Side-chain substitutions in a nanobody against a GAF domain-containing protein

The target was a GAF domain-containing protein from Bacteroidia.

Target sequence: MTSPDFPATFQKVSDLINLNPEDLLFRICQLLKQEVYHYDWVGFYILDQEKNELVLGPYVGKPTQHTNIAIGKGICGQVAESGRTMVVQDVTQVENYISCGLDVQSEIVVPVMKDGLFVAELDIDSHSPAPFTEEDSKFLARICEMLASHF

Starting nanobody, numbered sequentially along the chain: QVQLVESGGGLVQAGDSLRLSCAASGRTFGILTRAWFRQAPGKEREFVAAITIPDGSTYYADSVRGRFTISKDNAKNTVNLRMNSLKSEDTAIYYCAAGYFPPIESLDEPEEYRYWGQGTQVTVSS

Structure prediction before any mutation:
């Protein structure tokens, strides 16, 4: 198993963003899951400002029952509250965790920030223990920075 | 904010056809499901049809299958509902709805849709 080619994958994501298709977020999820071995579930949660909660957006992976998540609840809710990336290498070590599935061992959630305000987040689950590196965090953060203007 | 505006409602006779349109505007980024619901007097809002993006898959309530057709006009960001062989029981306010990515088994649940139009009245006289 070789390390992902993040520069090459980033170029593909950048090309998708520039193309700006109607299903951009879904295609980004597909591309990430296809190109990075330890990305087993990839999806977006979008802030519903009126209800002040996260709503499940486009995703790729097994269906989830967490279609609405309160701010502050679980990893996703904590990232929405703080506006800062959360990397959880072992979900059993987190008290405020919402179980996404039986096989999930780790999770990274990266916020999409527009003009300093949280608008959405990229949520990635992995069935692998401790799979995320600094390269994952930087790569995903750059993607979310590029996406900010689309929100 | 996403804004949905329905048009095309009216009074018709049983057996007639009618075409409803739903124009979407605003920040539609991430919206992958569009649907029609209806509400008859004294009844709860019920699912009519849905279309998913980008594959264009369509889904229908049993009561309208074979008579109604949902379609999307990508150029105008509109979703249409062509209603053929209308019956008096089709009389209702028809609402356009939009959601991000509802599960397919829940497309008939109003709670899965974030944005709603104000509705357009369809009245079918016998």
């Amino acid at each position: 198993m070789t390390s992902p080619d993040f520069p090459a994958t980033f170029q593909k994501v950048s090309d998708l963003i520039n193309l700006n298709p109607e299903d951009l977020l879904f295609r980004i999820c597909q591309l990430l899951k296809q190109e990075v071995y330890h990305y087993d579930w990839v999806g977006f949660y979008i802030l519903d400002q009126e209800k002040n909660e996260l709503v499940l957006g486009p995703y790729v992976g097994k269906p989830t029952q967490h279609t609405n998540i309160a701010i502050g609840k679980g990893i996703c809710g904590q990232v929405a509250e703080s506006g800062r990336t959360m990397v959880v290498q072992d979900v059993t070590q987190v008290e405020n965790y919402i179980s996404c599935g039986l096989d999930v061992q780790s999770e990274i959630v990266v916020p999409v920030m527009k003009d300093g305000l949280f608008v959405a987040e990229l949520d990635i689950d992995s069935h692998s223990p401790a799979p995320f590196t600094e390269e994952d965090s930087k790569f995903l953060a750059r993607i979310c920075e590029m996406l900010a203007s689309h929100f | 904010q996403v804004q949905l505006v329905e048009s095309g409602g009216g009074l018709v006779q049983a057996g007639d056809s009618l075409r409803l349109s739903c124009a979407a505007s605003g920040r539609t980024f991430g919206i992958l499901t569009r649907a029609w619901f209806r509400q008859a007097p004294g009844k709860e809002r019920e699912f009519v049809a849905a279309i998913t993006i980008p594959d264009g898959s369509t889904y229908y309530a049993d009561s309208v299958r074979g008579r109604f057709t949902i379609s999307k006009d990508n150029a105008k960001n509109t979703v249409n509902l062509r209603m053929n062989s209308l019956k008096s029981e089709d009389t209702a306010i028809y609402y356009c709805a939009a959601g991000y990515f509802p599960p397919i088994e829940s497309l008939d649940e109003p709670e899965e849709y974030r944005y709603w139009g104000q509705g357009t009245q369809v009245t079918v006289s016998s």

All structures and effects described here were computed, not measured, with each effect taken from a comparison of predicted interfaces.

1. With Tyr100Val, predicted binding weakened sharply. In the starting design, the running best at this stage, Tyr100 of the binder's CDR3 rested against Ile46 in a strand of the target. The variant could not be placed on the target with confidence. Valine is hydrophobic but much shorter than tyrosine, and it probably could not replace the reach and broad face of the ring.

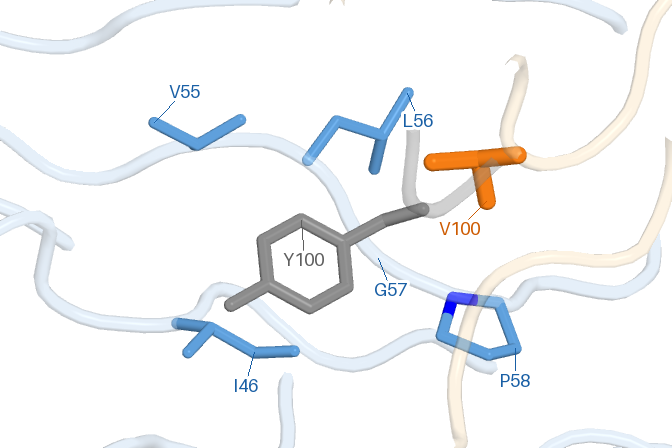
Tyr100Val beside target residues Ile46 and Val55 to Pro58, with the old side chain in gray, the new one in orange and the target's residues in blue. The close-ups each come from a single predicted structure, whose polar contacts are dashed; some don't hold up in repeat predictions, and the text doesn't count them.

2. Predicted affinity after Pro54Ala/Arg114Lys was reduced. Pro54 in CDR2 had touched the target's Asp23, while Arg114 in CDR3 had lain against the target's Asp48 and formed a salt bridge with it. Alanine removes the proline ring, and lysine keeps the charge but lacks the flat guanidinium group. No reliable binding geometry emerged, and the loss could not be assigned to either substitution.

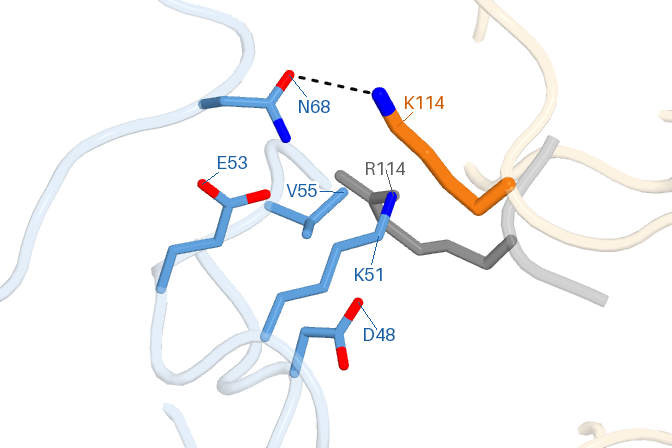
Arg114Lys near target residues Asp48, Lys51 and Val55.

3. Following Pro54Thr, the binder was predicted to bind more strongly. Where proline had met the target's Asp23, threonine lay against Phe26 in a target helix. The binder's Leu32 also reached Phe26, Tyr100 gained the target's Gly57, and Arg114 met its Lys51. Meanwhile, the binder's Phe101 left Gly57, and Arg27 lost its packing and backbone hydrogen bond with the target's Phe151. Fuller burial of the Phe26 ring may have outweighed these losses. This variant became the running best.

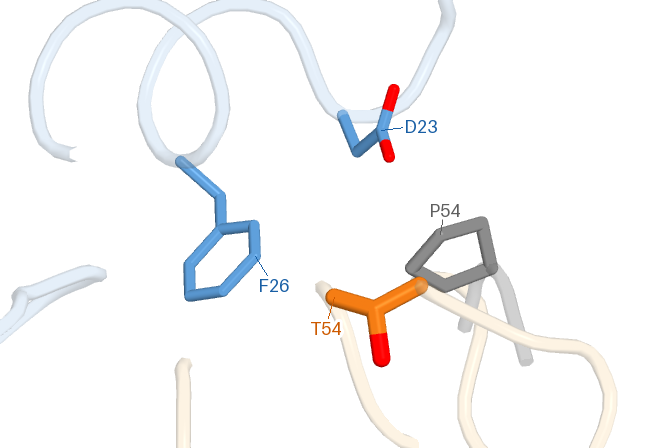
Pro54Thr with target residues Asp23 and Phe26.

4. The Ile53Val/Arg114Asn variant was predicted to bind more tightly than the running best. In CDR2, Ile53 had contacted the target's Glu22, and the shorter valine fitted against both Glu22 and Asp23. Arg114 had formed salt bridges with the target's Asp48 and Glu50 but had also pressed against its positively charged Lys51; the neutral asparagine only grazed the target's Val55. A closer CDR2 fit or relief of charge repulsion could explain the gain, although neither substitution was isolated. Both were carried forward.

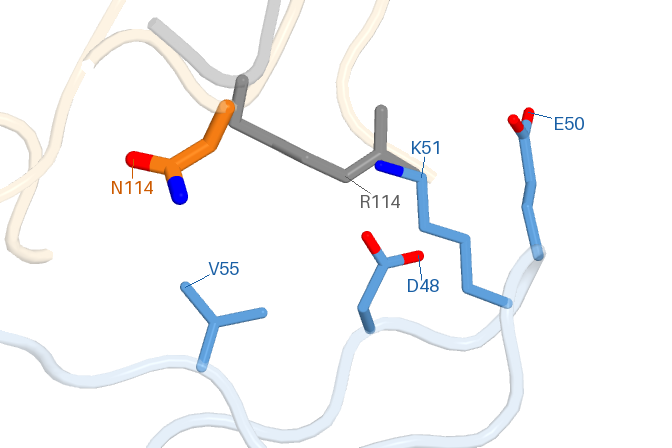
Arg114Asn with target residues Asp48, Glu50, Lys51 and Val55.

5. Swapped into the running best, Tyr100Ile severely impaired predicted binding. The tyrosine by now covered Ile46, Val55 and Gly57 on the target's strands, whereas isoleucine left the placement of the binder uncertain. Because glycine has no side chain, it exposes backbone on which a flat ring can lie. A branched aliphatic group seemed a poor match for that surface, as with valine earlier.

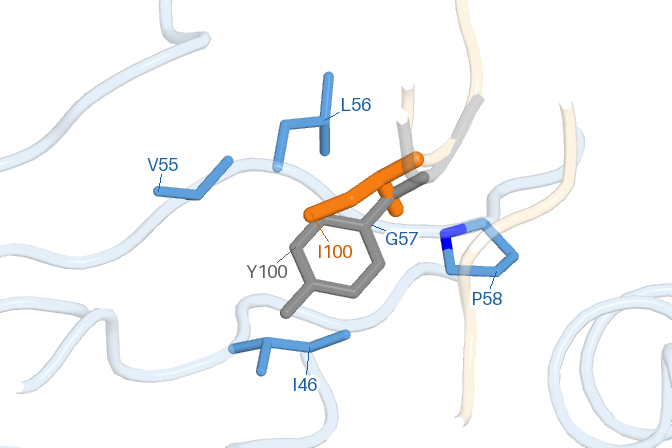
Tyr100Ile beside target residues Ile46, Val55 and Gly57.

6. With Tyr115Arg, modelled binding weakened. Tyr115 in CDR3 had only brushed the target's Asp48, and arginine, despite its complementary charge, made no persistent contact with the target. The binder's Val53 also lost the target's Asp23. The tyrosine may have helped support CDR3, but the contacts did not establish a cause.

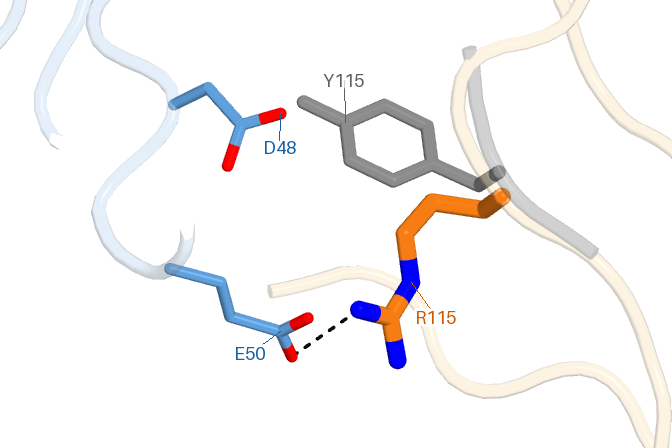
Tyr115Arg near target residues Asp48 and Glu50.

7. Predicted affinity after Val53Leu was reduced. Valine had fitted against Glu22 and Asp23 in a target loop, but leucine made only a glancing contact with Glu22. Leucine branches farther from the backbone than valine does, so its extra carbon apparently added bulk where it could not be used for packing.

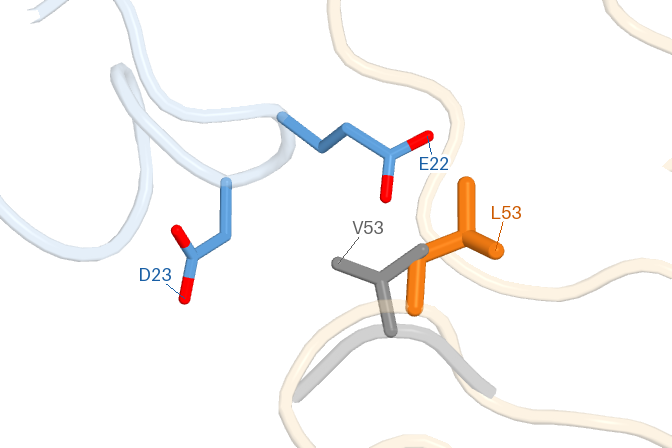
Val53Leu with target residues Glu22 and Asp23.

8. Following Val53Trp, the binder was expected to bind more weakly. Tryptophan kept valine's contact with the target's Glu22 but not that with Asp23. The binder's Asn74 came to rest on Glu22, while its framework residue Lys72 lost the salt bridge to that glutamate. The large indole probably crowded this acidic loop, and Val53 was retained.

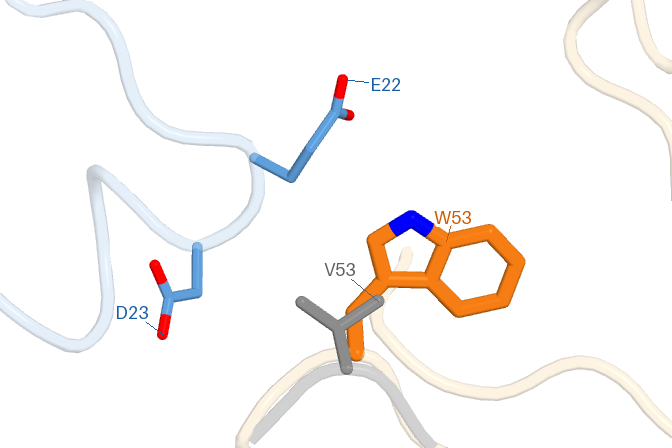
Val53Trp with target residues Glu22 and Asp23.

9. The Arg27Leu variant was predicted to bind less tightly than the running best. Arg27 in CDR1 had been lying against the target's Val119, whereas leucine lay against its terminal Phe151. The binder's Val53 again lost the target's Asp23. Pairing leucine with an aromatic ring was chemically reasonable but brought no net benefit, perhaps because the longer, charged arginine better suited this edge of the interface.

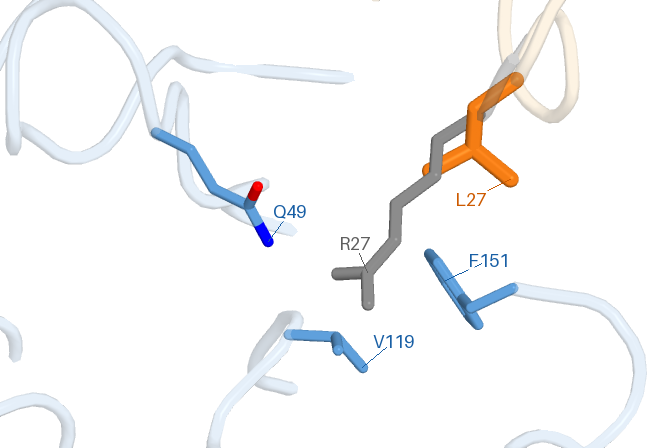
Arg27Leu with target residues Gln49, Val119 and Phe151.

10. Introduced together into the running best, Arg27Lys/Tyr100Leu greatly impaired predicted binding. Arg27 had contacted the target's Val119, and Tyr100 its Ile46, Val55 and Gly57, but the variant had no dependable modelled position. Lysine preserved the positive charge, whereas leucine removed the aromatic ring. Earlier results made position 100 the likelier cause, although this pair could not separate the two effects.

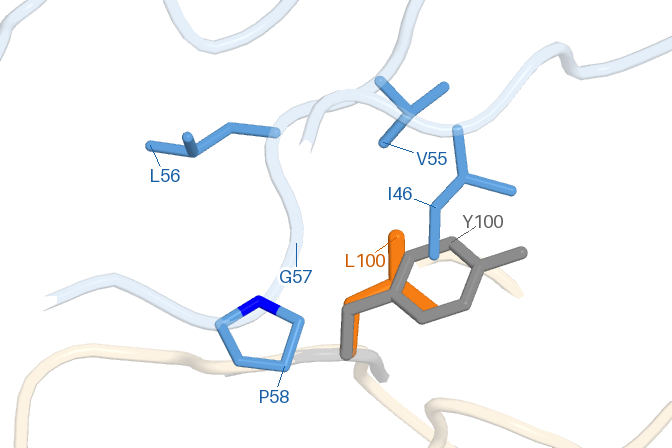
Tyr100Leu beside target residues Ile46, Val55 and Gly57.

11. With Gly30Lys/Tyr100Ile, predicted binding fell steeply. Gly30 in CDR1 had lightly touched the target's Leu25 and Pro58, and Tyr100 had covered the neighbouring strands. The variant could not be positioned reliably. A charged lysine would be an awkward neighbour for those nonpolar residues, but Tyr100Ile alone had already caused a large loss, so the effect of the lysine remained unknown.

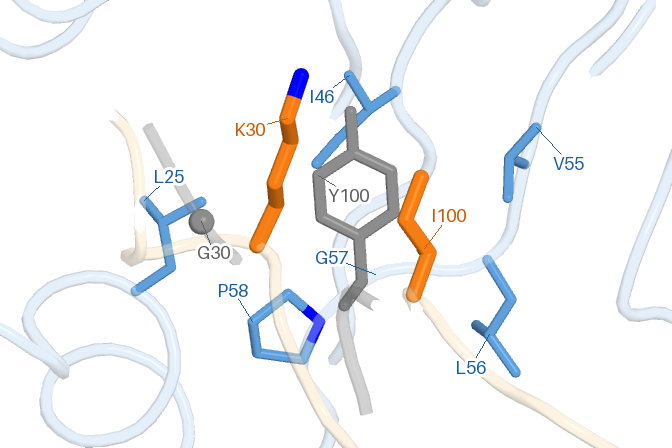
Gly30Lys/Tyr100Ile with target residues Leu25, Ile46, Val55, Gly57 and Pro58.

12. Predicted affinity after Phe29Val was greatly improved. Phe29 in CDR1 had contacted the target's Leu24, Leu25, His150 and Phe151, and valine kept all of these except Leu24. The gain therefore came without any new partner. A smaller aliphatic side chain may have settled into this largely hydrophobic site more easily than the rigid phenyl ring. This variant became the running best.

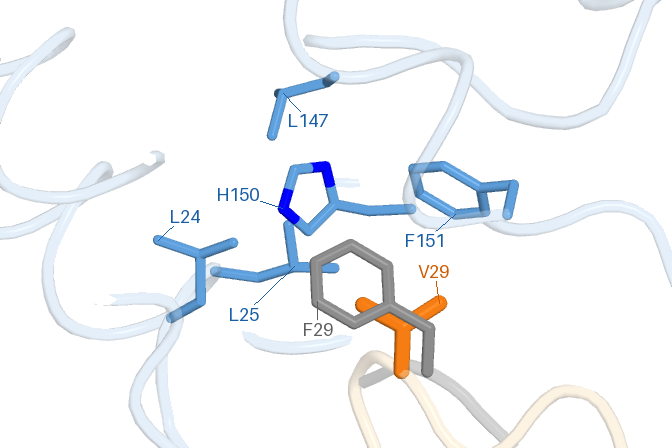
Phe29Val with target residues Leu24, Leu25, His150 and Phe151.

13. Following Tyr100Leu, the binder was predicted to bind far more weakly. The tyrosine's contacts with the target's Ile46, Val55 and Gly57 disappeared, leucine found no lasting partner, and the binder shifted on the target. Leucine alone was thus enough to cause a large loss. Together with the valine and isoleucine results, this suggested that hydrophobicity could not replace the tyrosine's shape, although the roles of its ring and hydroxyl were not separated.

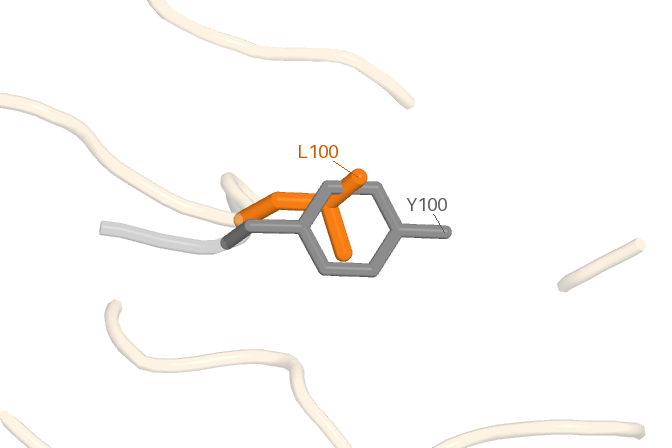
Tyr100Leu with the old binder superimposed on the new pose, and no target residue near enough to be drawn.

14. The Asp108Ser variant was predicted to bind about as tightly as the running best. Neither aspartate nor serine at this CDR3 position made a persistent contact with the target, which probably explains why removing the negative charge mattered so little. The substitution was not carried forward.

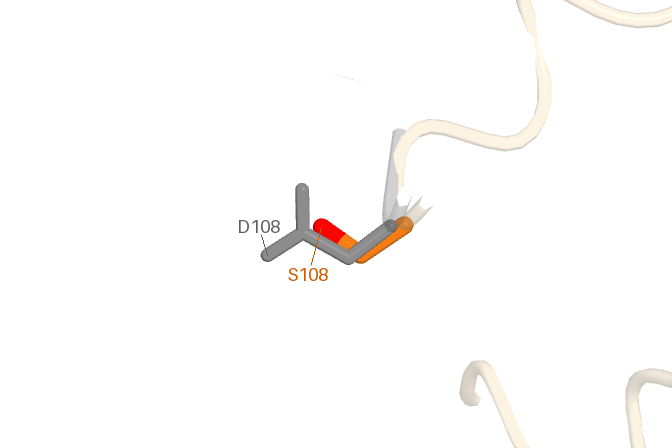
Asp108Ser, with no target residue near enough to be drawn.

15. Swapped into the running best, Ile31Leu strongly impaired predicted binding. Ile31 in CDR1 had only skimmed the target's Glu22, and leucine had no stable contact. So small a difference in contacts did not explain so large an effect. The two residues are isomers, and isoleucine's branching next to the backbone may have helped hold CDR1 in shape.

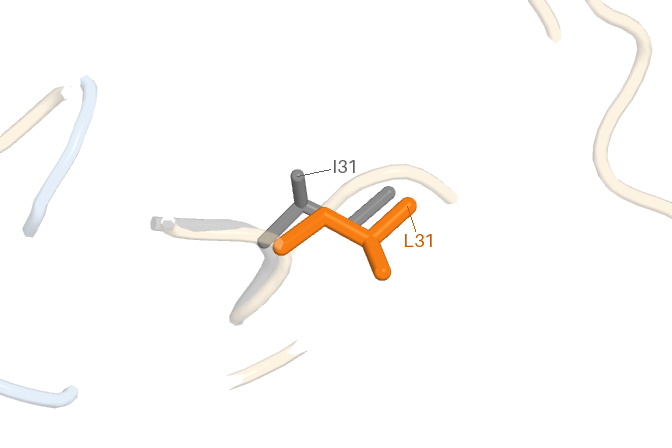
Ile31Leu, with no target residue near enough to be drawn.

16. With Gly30Leu, modelled binding weakened drastically. The glycine had sat in light contact with the target's Leu25, Ile46 and Pro58, and with leucine no trustworthy arrangement of the complex was obtained. Although these neighbours are nonpolar, there was probably too little room for a bulky side chain. The loop may also have needed a backbone conformation that favors glycine.

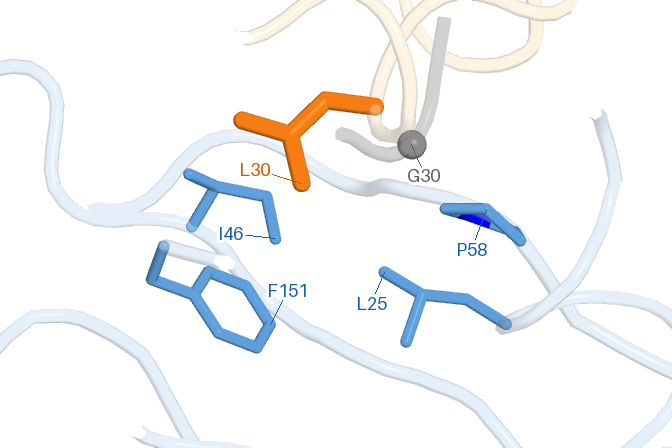
Gly30Leu with target residues Leu25, Ile46, Pro58 and Phe151.

17. Predicted affinity after Leu32Phe was greatly reduced. Leu32 in CDR1 had nestled among the target's Asp23, Phe26 and Pro58, whereas phenylalanine left the binder's position unresolved. An aromatic partner for Phe26 might have seemed attractive, but the larger, rigid ring probably did not fit the space that leucine filled.

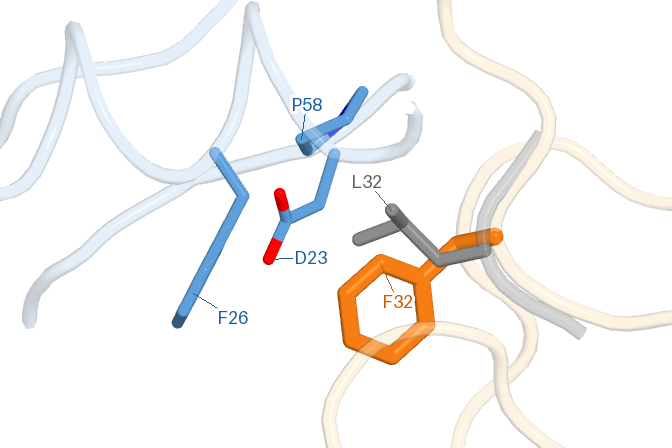
Leu32Phe with target residues Asp23, Phe26 and Pro58.

18. Following Val29Leu, the binder was expected to bind about as strongly as before. Leucine kept valine's contacts with the target's Leu25, His150 and Phe151 and regained Leu24. Since phenylalanine had touched the same residues and fared much worse than valine, the site appeared to prefer an aliphatic side chain whether or not it reached Leu24. Val29 was retained.

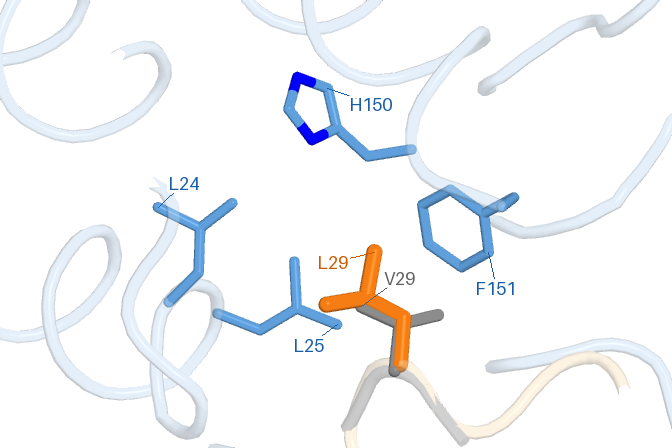
Val29Leu with target residues Leu24, Leu25, His150 and Phe151.

The best design overall was variant 12, which carried Phe29Val/Ile53Val/Pro54Thr/Arg114Asn. It was predicted to bind far better than the starting design, and its interface was modelled with confidence.

Final sequence: QVQLVESGGGLVQAGDSLRLSCAASGRTVGILTRAWFRQAPGKEREFVAAITVTDGSTYYADSVRGRFTISKDNAKNTVNLRMNSLKSEDTAIYYCAAGYFPPIESLDEPEEYNYWGQGTQVTVSS

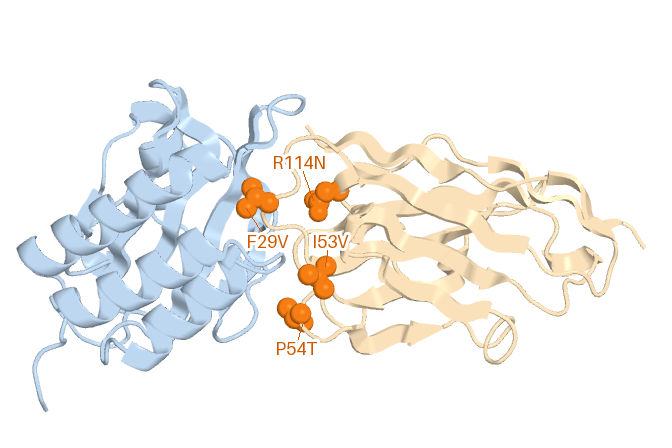
The whole final complex, with the target in pale blue, the binder in pale orange and the side chains that differ from the start as orange spheres.

The predictions favored a binder that covered the target's nonpolar surface with closely fitted side chains. Tyrosine at binder position 100 lay across the target's Ile46, Val55 and Gly57, and each aliphatic replacement was strongly disfavored. The binder's Phe101, which was never varied, covered the target's Phe26, Pro58 and Tyr59. Phe26 was also met by leucine at binder position 32 and threonine at 54, which were preferred to phenylalanine and proline, respectively. The site formed by the target's Leu25, His150 and Phe151 favored valine or leucine at binder position 29, with arginine preferred to leucine nearby at 27.

At the polar margins, the favored design placed a compact valine at position 53 against the target's Glu22 and Asp23, kept the salt bridge from the binder's Lys72 to Glu22, and had a hydrogen bond from the binder's Gln1 to the target's Asp48. The salt bridges from binder position 114 appeared dispensable, and position 108 tolerated serine. The predictions argued against added bulk at binder positions 30, 32 and 53, and against replacing Ile31 with leucine or Tyr115 with arginine, even though those two residues made little direct contact with the target.